# Tuning a nanobody against a DUF3717 protein

The target is a DUF3717 domain-containing protein from Chromobacteriaceae, possibly one domain of it: MERITIQELQRAIGRCIHAEQKEPYRLPADASKMANVFGQMIYYQVDSWPVDDMKASEVEAFLRWKH

The starting nanobody, numbered sequentially along its chain: QVQLVESGGGLVQAGGTLKLSCAASGSIYDDDFMAWYRQAPGKQRELVASILYGVITFYADSVKGRFTISKDNAENTLYLRMNSLKPEDTAVYYCKARIFGEYSTTNYWGQGTQVTVSS

Predicted complex (target, then binder):
């Protein structure tokens, strides 16, 4: 896996929130990590992001929720 | 189809407060990502603030601490509360929705609302 798409990331964030969010306005740790990457993609107006430009914790969070 | 209609723009003095609204009509399946963009004369359109899943927010550095994005899911309306306005905030403000399908996305834009901040 060389790049992730914004659709894959948005879906992974949604899965994490649905499964782990216990209170409104408190993000699960994995969702927060993935949200950092999503925010960069929005800022740079890109639809994919290199895995090599992600922190290890962000990659691990994505891999836990990509499916 | 989704239609986005902005309101709440106008003329305000520096240091003032303004609240923009963006009413979404049509299908509501699609409000996973919403944002405010702005475009000043002679400049490129820039992201001001965005919200994902109604809870994950991002702000441009130039507005951080002054602007607050929020969404009312019951009213299907996106808001931007703008405090401590500066002349540099003068722009047309656009509402955007991005709807994520399985293999695609669809973007919807409003027509924009003018905000003018006088010194």
């Amino acid at each position: 896996m060389e790049r992730i798409t914004i659709q894959e990331l948005q879906r992974a964030i949604g899965r994490c929130i649905h499964a782990e969010q216990k209170e409104p306005y408190r993000l699960p740790a994995d969702a927060s990590k993935m949200a950092n990457v999503f925010g960069q993609m929005i800022y740079y107006q890109v639809d994919s992001w290199p895995v090599d430009d992600m922190k290890a914790s962000e990659v691990e969070a994505f891999l836990r929720w990509k499916h | 189809q989704v239609q986005l209609v902005e309101s709440g723009g106008g003329l305000v003095q520096a240091g003032g407060t303004l609240k923009l609204s963006c009413a979404a009509s049509g299908s509501i399946y699609d409000d996973d990502f919403m944002a405010w963009y702005r475009q000043a004369p002679g400049k490129q359109r820039e992201l001001v603030a965005s919200i994902l899943y109604g809870v994950i927010t991002f702000y441009a550095d130039s507005v951080k601490g002054r602007f607050t994005i929020s969404k009312d899911n019951a009213e299907n309306t996106l808001y931007l509360r703008m405090n401590s306005l500066k002349p540099e905030d003068t722009a047309v403000y656009y509402c955007k929705a991005r709807i994520f399908g399985e293999y695609s996305t669809t973007n919807y834009w409003g027509q924009g609302t003018q905000v003018t901040v006088s010194s």

All structures and binding effects here are computed, and only experiments could confirm them.

## Y53E

What happens when Tyr53 in the binder's CDR2 becomes glutamate? The result is a large predicted loss, with no reliable bound structure. Tyrosine hydrogen-bonds to target Gln10, including its backbone, and lies against Ile13, Gly14 and Ile17. A charged side chain probably suits this largely nonpolar helix face poorly.

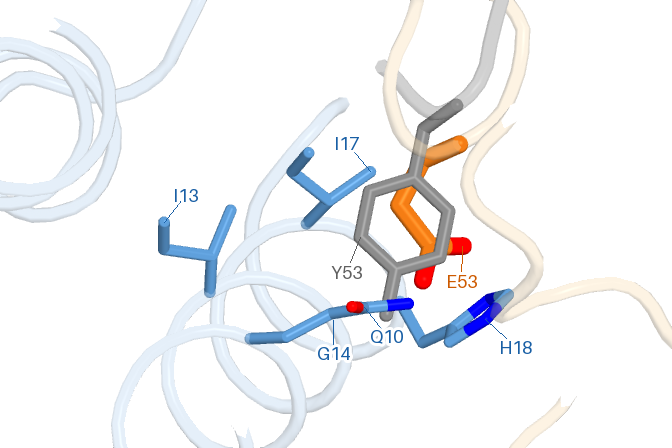
Y53E near target Gln10, Ile13, Gly14 and Ile17, with the old side chain gray, the new one orange and target residues blue. Here and below, any dashes link polar atoms that lie close in one sampled model; the text counts only contacts that most of the models share.

## F33I, Y53W, R98L and G101K

How do four mutations spread over all three CDRs fare? They rank far worse, and the complex cannot be modelled confidently. They alter the binder's Phe33 against target Phe38 and Ile42, Tyr53 at Gln10, Arg98's salt bridge to Asp47, and Gly101, whose backbone bonds to Arg11. The blame cannot be divided among them.

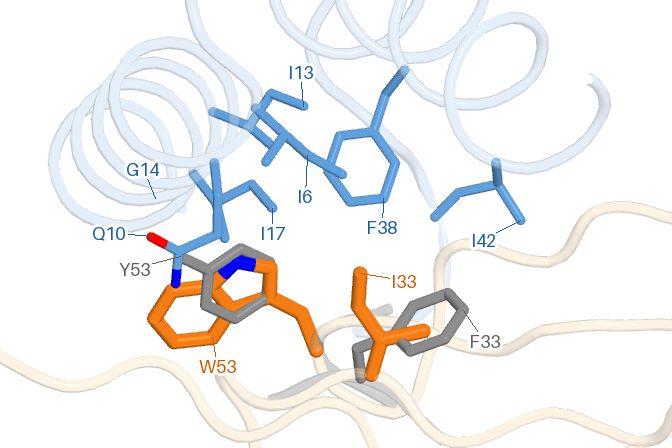
Y53W and F33I with target Gln10, Ile13, Ile17, Phe38 and Ile42.

## D32S, I56H, F58L and E102I

What about changing two CDR2 contacts and two peripheral residues? The combination underperforms badly in silico, leaving its placement uncertain. The binder's Ile56 and Phe58 cover target Leu27, Ala35, Phe38 and Gly39, while Asp32 and Glu102 contribute little contact. Disturbing that nonpolar cover is a plausible but unisolated cause.

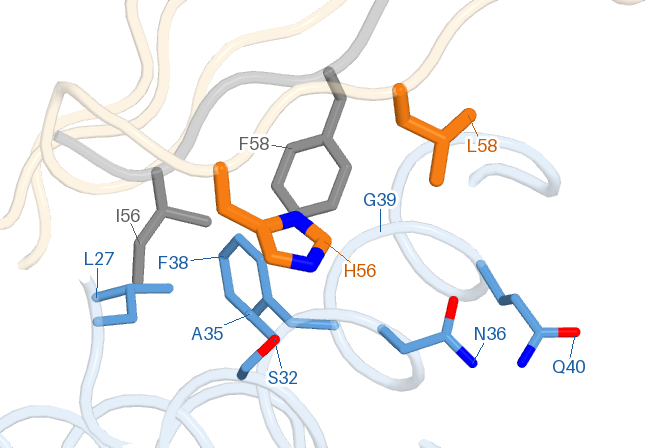
I56H and F58L with target Leu27, Ala35, Phe38 and Gly39.

## S104P

How does CDR3 respond to proline at Ser104? This step is predicted to weaken binding greatly and yields no dependable model. Serine only grazes target Gln7, so contacts explain little. Proline may restrict the backbone in a way the loop cannot accommodate.

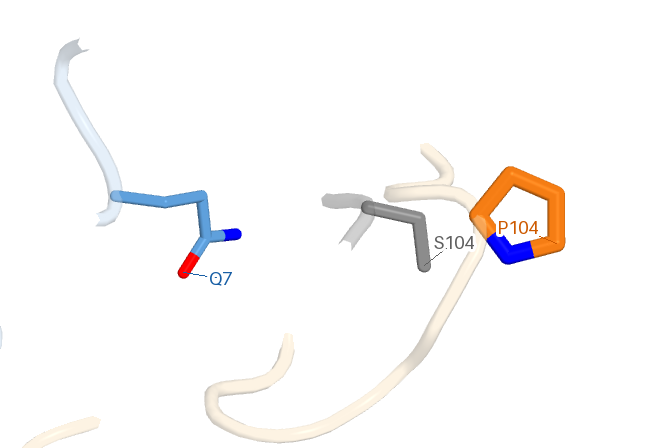
S104P beside target Gln7.

## S104G

And glycine at the same position? It is inferior by the score. The binder's Leu52 and Phe100 gain contacts with target Gln10 and Arg11, but the Phe100 contact with Ile6, a Tyr53 hydrogen bond to Gln10 and the Arg98 salt bridge disappear. Together with proline, this suggests that position 104 influences loop shape.

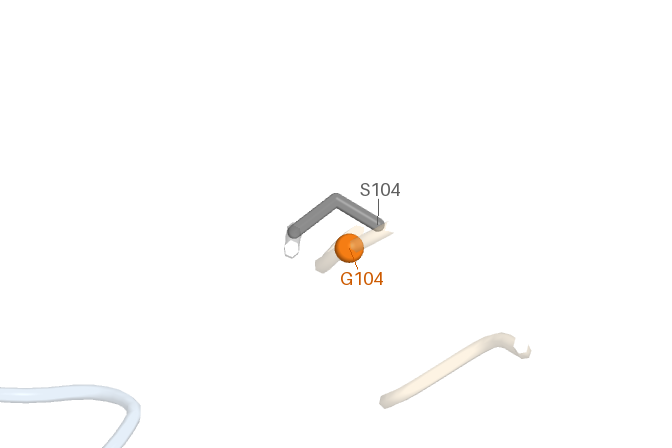
S104G, with the old binder laid onto the new pose and no target residue close enough to draw.

## R98H

What does histidine do in place of CDR3's Arg98? The design ranks about the same, so arginine stays. Its contact with target Ile6 and salt bridge to Asp47 vanish, while the binder's Ser104 backbone and Thr105 gain hydrogen bonds to Gln7. The salt bridge appears dispensable, perhaps because these bonds compensate.

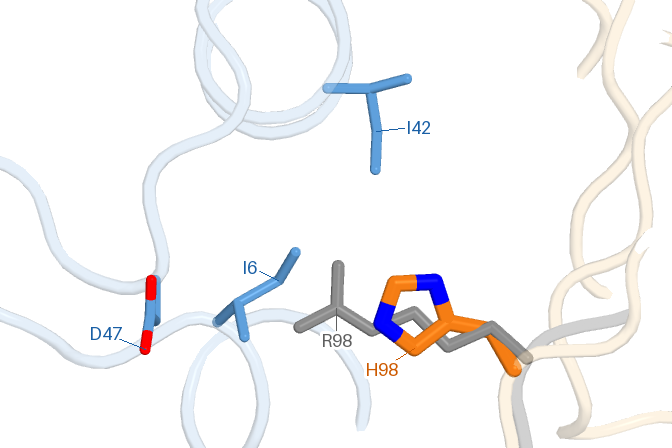
R98H with target Ile6, Ile42 and Asp47.

## D32S, F58L, G101A and Y103R

How do D32S and F58L fare with different CDR3 partners? The predicted loss is large, with no trustworthy binding arrangement. The binder gives up Phe58's ring over target Ala35, Phe38 and Gly39, adds a methyl at Gly101 near Arg11, and puts positive charge at position 103 near Gln7. F58L is again a suspect, but it is never tested alone.

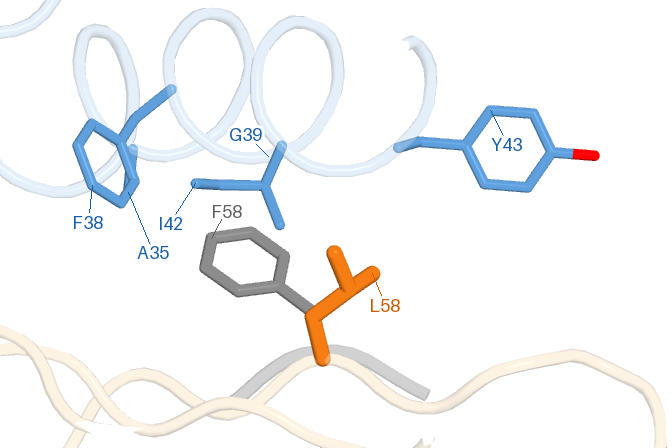
F58L with target Ala35, Phe38, Gly39 and Ile42.

## S50T

What does one extra methyl at CDR2's Ser50 do? It ranks far worse, and no confident complex emerges. Serine has no stable target contact, so contacts do not explain this. A branched side chain might crowd neighboring binder residues.

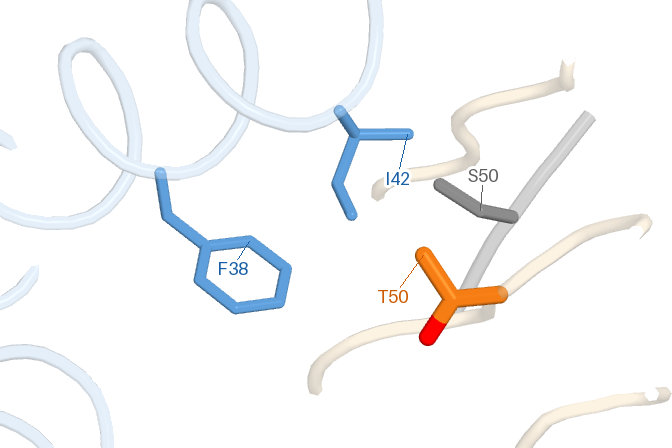
S50T near target Phe38 and Ile42.

## I56V

What follows from shortening Ile56 in CDR2? Valine is predicted to strengthen binding and enters the working design. It keeps both contacts, with target Leu27 and Ala35, and the binder's Leu52 now reaches Gln10. The smaller hydrophobic side chain may let the loop settle more comfortably.

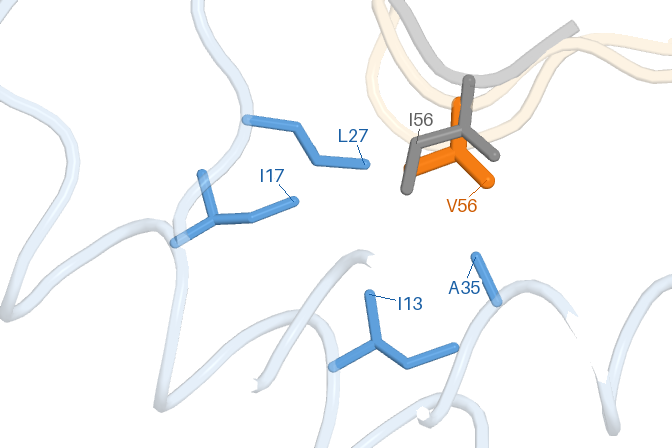
I56V with target Ile13, Ile17, Leu27 and Ala35.

## F33V

What if CDR1's Phe33 shrinks to valine? This outperforms the working design in silico and is kept. Valine still meets target Phe38 but leaves Ile42, while the binder's framework Leu47 gains Tyr43. Tyr53 loses some contact with Gln10, including a hydrogen bond, and Thr105 loosens from Gln7. The contacts do not clearly explain the gain, though less bulk may ease the fit.

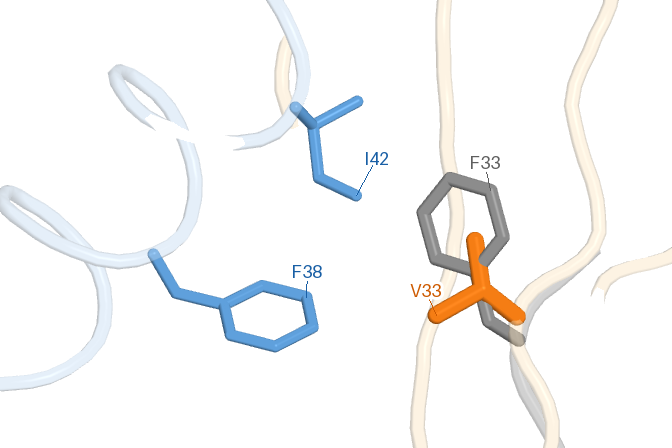
F33V against target Phe38 and Ile42.

## F58H

How does a polar ring serve at CDR2 position 58? Histidine is level by the score and is not adopted. Phenylalanine by now rests against target Gly39 and Tyr43. Histidine instead touches Ala35 and Gly39 and hydrogen-bonds to both backbones, apparently an even trade for the nonpolar ring.

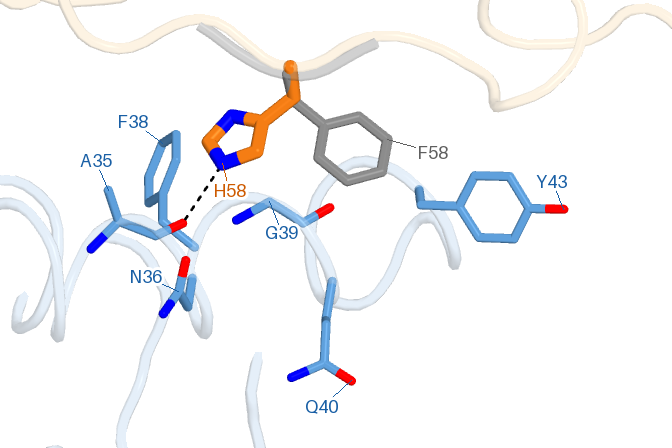
F58H with target Ala35, Gly39 and Tyr43.

## T105H

What about histidine at CDR3's Thr105? It ranks worse. Threonine only brushes target Gln7, whereas histidine touches Asp47 and hydrogen-bonds to it, so the added contacts do not explain the loss. One possibility is competition with the binder's Arg98, which pairs with the same aspartate.

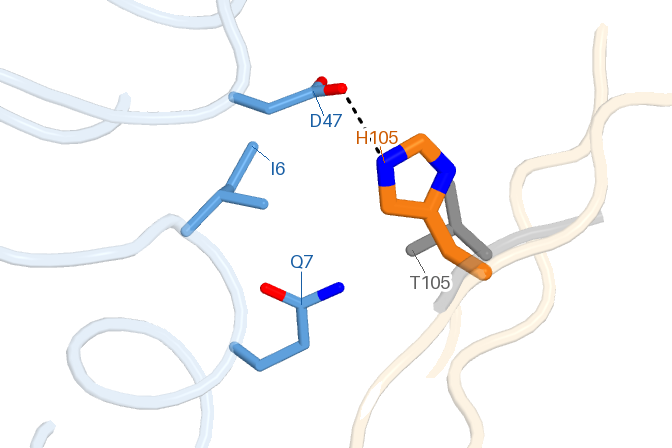
T105H with target Ile6, Gln7 and Asp47.

## F58H, R98I, Y103D and T105H

What happens when both histidines arrive together with R98I and Y103D? The set is superior by the score, and all four mutations join the working design. The binder's Ile98 gives up the salt bridge, while His105 lies against target Ile6 and Asp47 and hydrogen-bonds to Gln7 and Asp47. His58 bonds to the Ala35 backbone, and Asp103 sits loosely near Gln7 and Arg11. The binder's framework Tyr37 newly touches Gln45 and bonds to the Ile42 backbone.

Neither histidine helps alone, so context matters. Removing Arg98 may free Asp47 for His105, but no variant isolates that pairing.

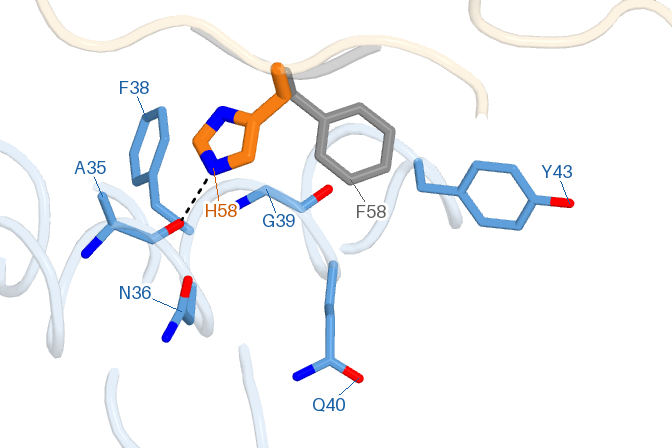
F58H, one mutation of this set, with target Ala35, Gly39 and Tyr43.

## F100L

How does leucine compare with Phe100 in CDR3? It is predicted to weaken binding. The ring spans target Ile6, Gln7 and Gln10, whereas leucine reaches only Gln10. The binder's Gly101 backbone gains a bond to Gln7, but His105 loses its own, Glu102 loses its backbone bond to Arg11, and Tyr37 leaves Gln45. The broad ring probably helps position the whole loop.

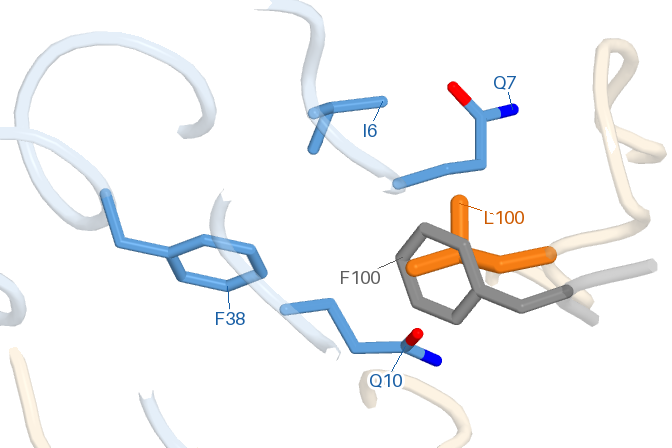
F100L with target Ile6, Gln7, Gln10 and Phe38.

## D103E

What does lengthening CDR3's Asp103 do? Predicted binding is essentially unchanged, and aspartate stays. Aspartate skims target Gln7 and Arg11, and glutamate only Gln7. Both are acidic and marginal to the interface, which probably makes them interchangeable.

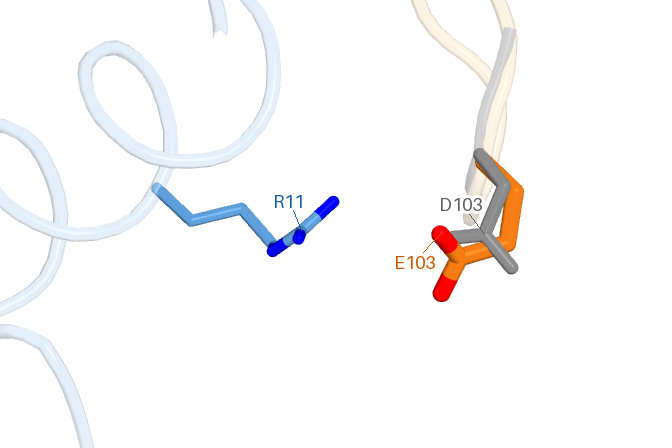
D103E near target Arg11.

## L52T

How does threonine fare at CDR2's Leu52? It underperforms in silico. Leucine bridges target Gln10 and Phe38, while threonine retains only Phe38. New contacts from the binder's Asp31 to Gln10 and Ser50 to Ile42 do not make up the difference. A longer nonpolar side chain seems to fill this space better.

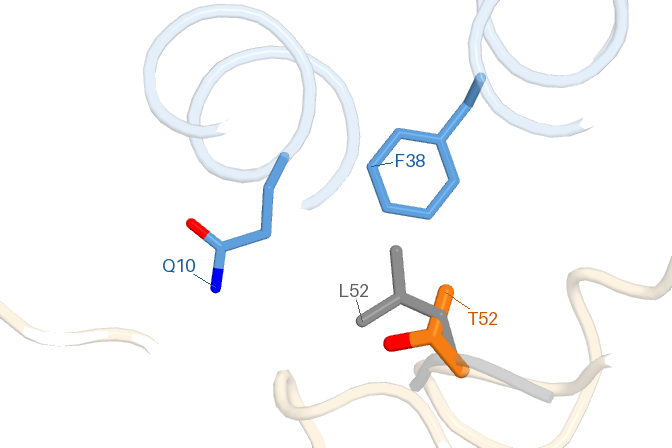
L52T with target Gln10 and Phe38.

## Y29G, V55I, T57I and T106I

What comes of one glycine and three isoleucines across the CDRs? They bring a predicted gain and are carried forward. At binder position 55, valine touches only target Leu27, while isoleucine also reaches Ile17 and Tyr25. Positions 29, 57 and 106 have no lasting target contact before or after. Wider hydrophobic coverage is the likeliest explanation, although V55I is not tested separately.

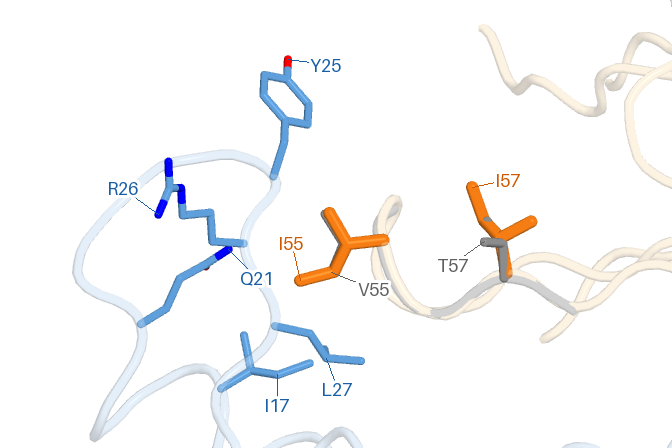
V55I and T57I with target Ile17, Tyr25 and Leu27.

## V33F, L52F, S104L and H105S

What if binder positions 33 and 52 become phenylalanine while 104 and 105 also change? The result is far inferior by the score. Phe33 touches target Phe38 and Ile42, as Val33 does by this stage, and Phe52 adds Ile13. The Leu104 backbone and Ser105 bond to Gln7, but His105's contacts with Ile6 and Asp47 are gone. In the framework, Tyr37 loses Ile42 and Gln45, and Leu47 loses Ile42. The rings may push the framework away, though no single mutation can be blamed.

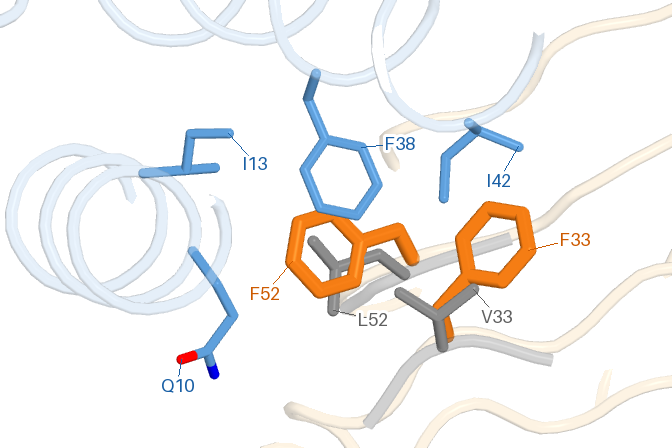
L52F and V33F with target Gln10, Ile13, Phe38 and Ile42.

## What this target wants from a binder

The best design carries Y29G, F33V, V55I, I56V, T57I, F58H, R98I, Y103D, T105H and T106I. It ranks far better than the start, and its interface is predicted with confidence.

Its sequence: QVQLVESGGGLVQAGGTLKLSCAASGSIGDDDVMAWYRQAPGKQRELVASILYGIVIHYADSVKGRFTISKDNAENTLYLRMNSLKPEDTAVYYCKAIIFGEDSHINYWGQGTQVTVSS

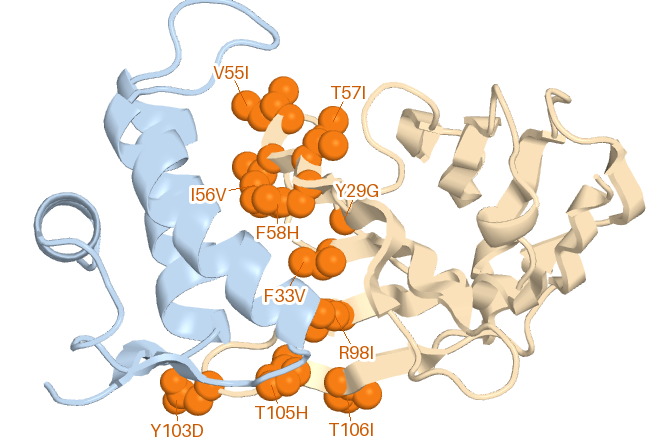
The final complex, with the target pale blue, the binder pale orange and side chains that differ from the start as orange spheres.

The predictions favor aromatic rings at binder positions 53 and 100. Tyr53 covers target Ile13, Gly14 and Ile17 while hydrogen-bonding to Gln10, and Phe100 spans Ile6, Gln7 and Gln10. Elsewhere they favor aliphatic side chains of fitted size: Val33 against Phe38 and Ile42, Leu52 between Gln10 and Phe38, and Val56 at Leu27. Ile55, favored as part of a group, extends this coverage to Ile17 and Tyr25.

Polar contacts depend on their setting. The binder's His105 bonds to target Gln7 and Asp47, and His58 to the Ala35 backbone, but they accompany a predicted gain only alongside Ile98 and Asp103. Framework Tyr37 and Leu47 complete the interface around target Ile42, Tyr43 and Gln45.

On the binder, the predictions argue against glutamate at 53, threonine at 50 or 52, leucine at 100, and proline or glycine at 104. They also suggest caution with added bulk facing target Phe38, and show that an extra hydrogen bond need not improve a design's rank.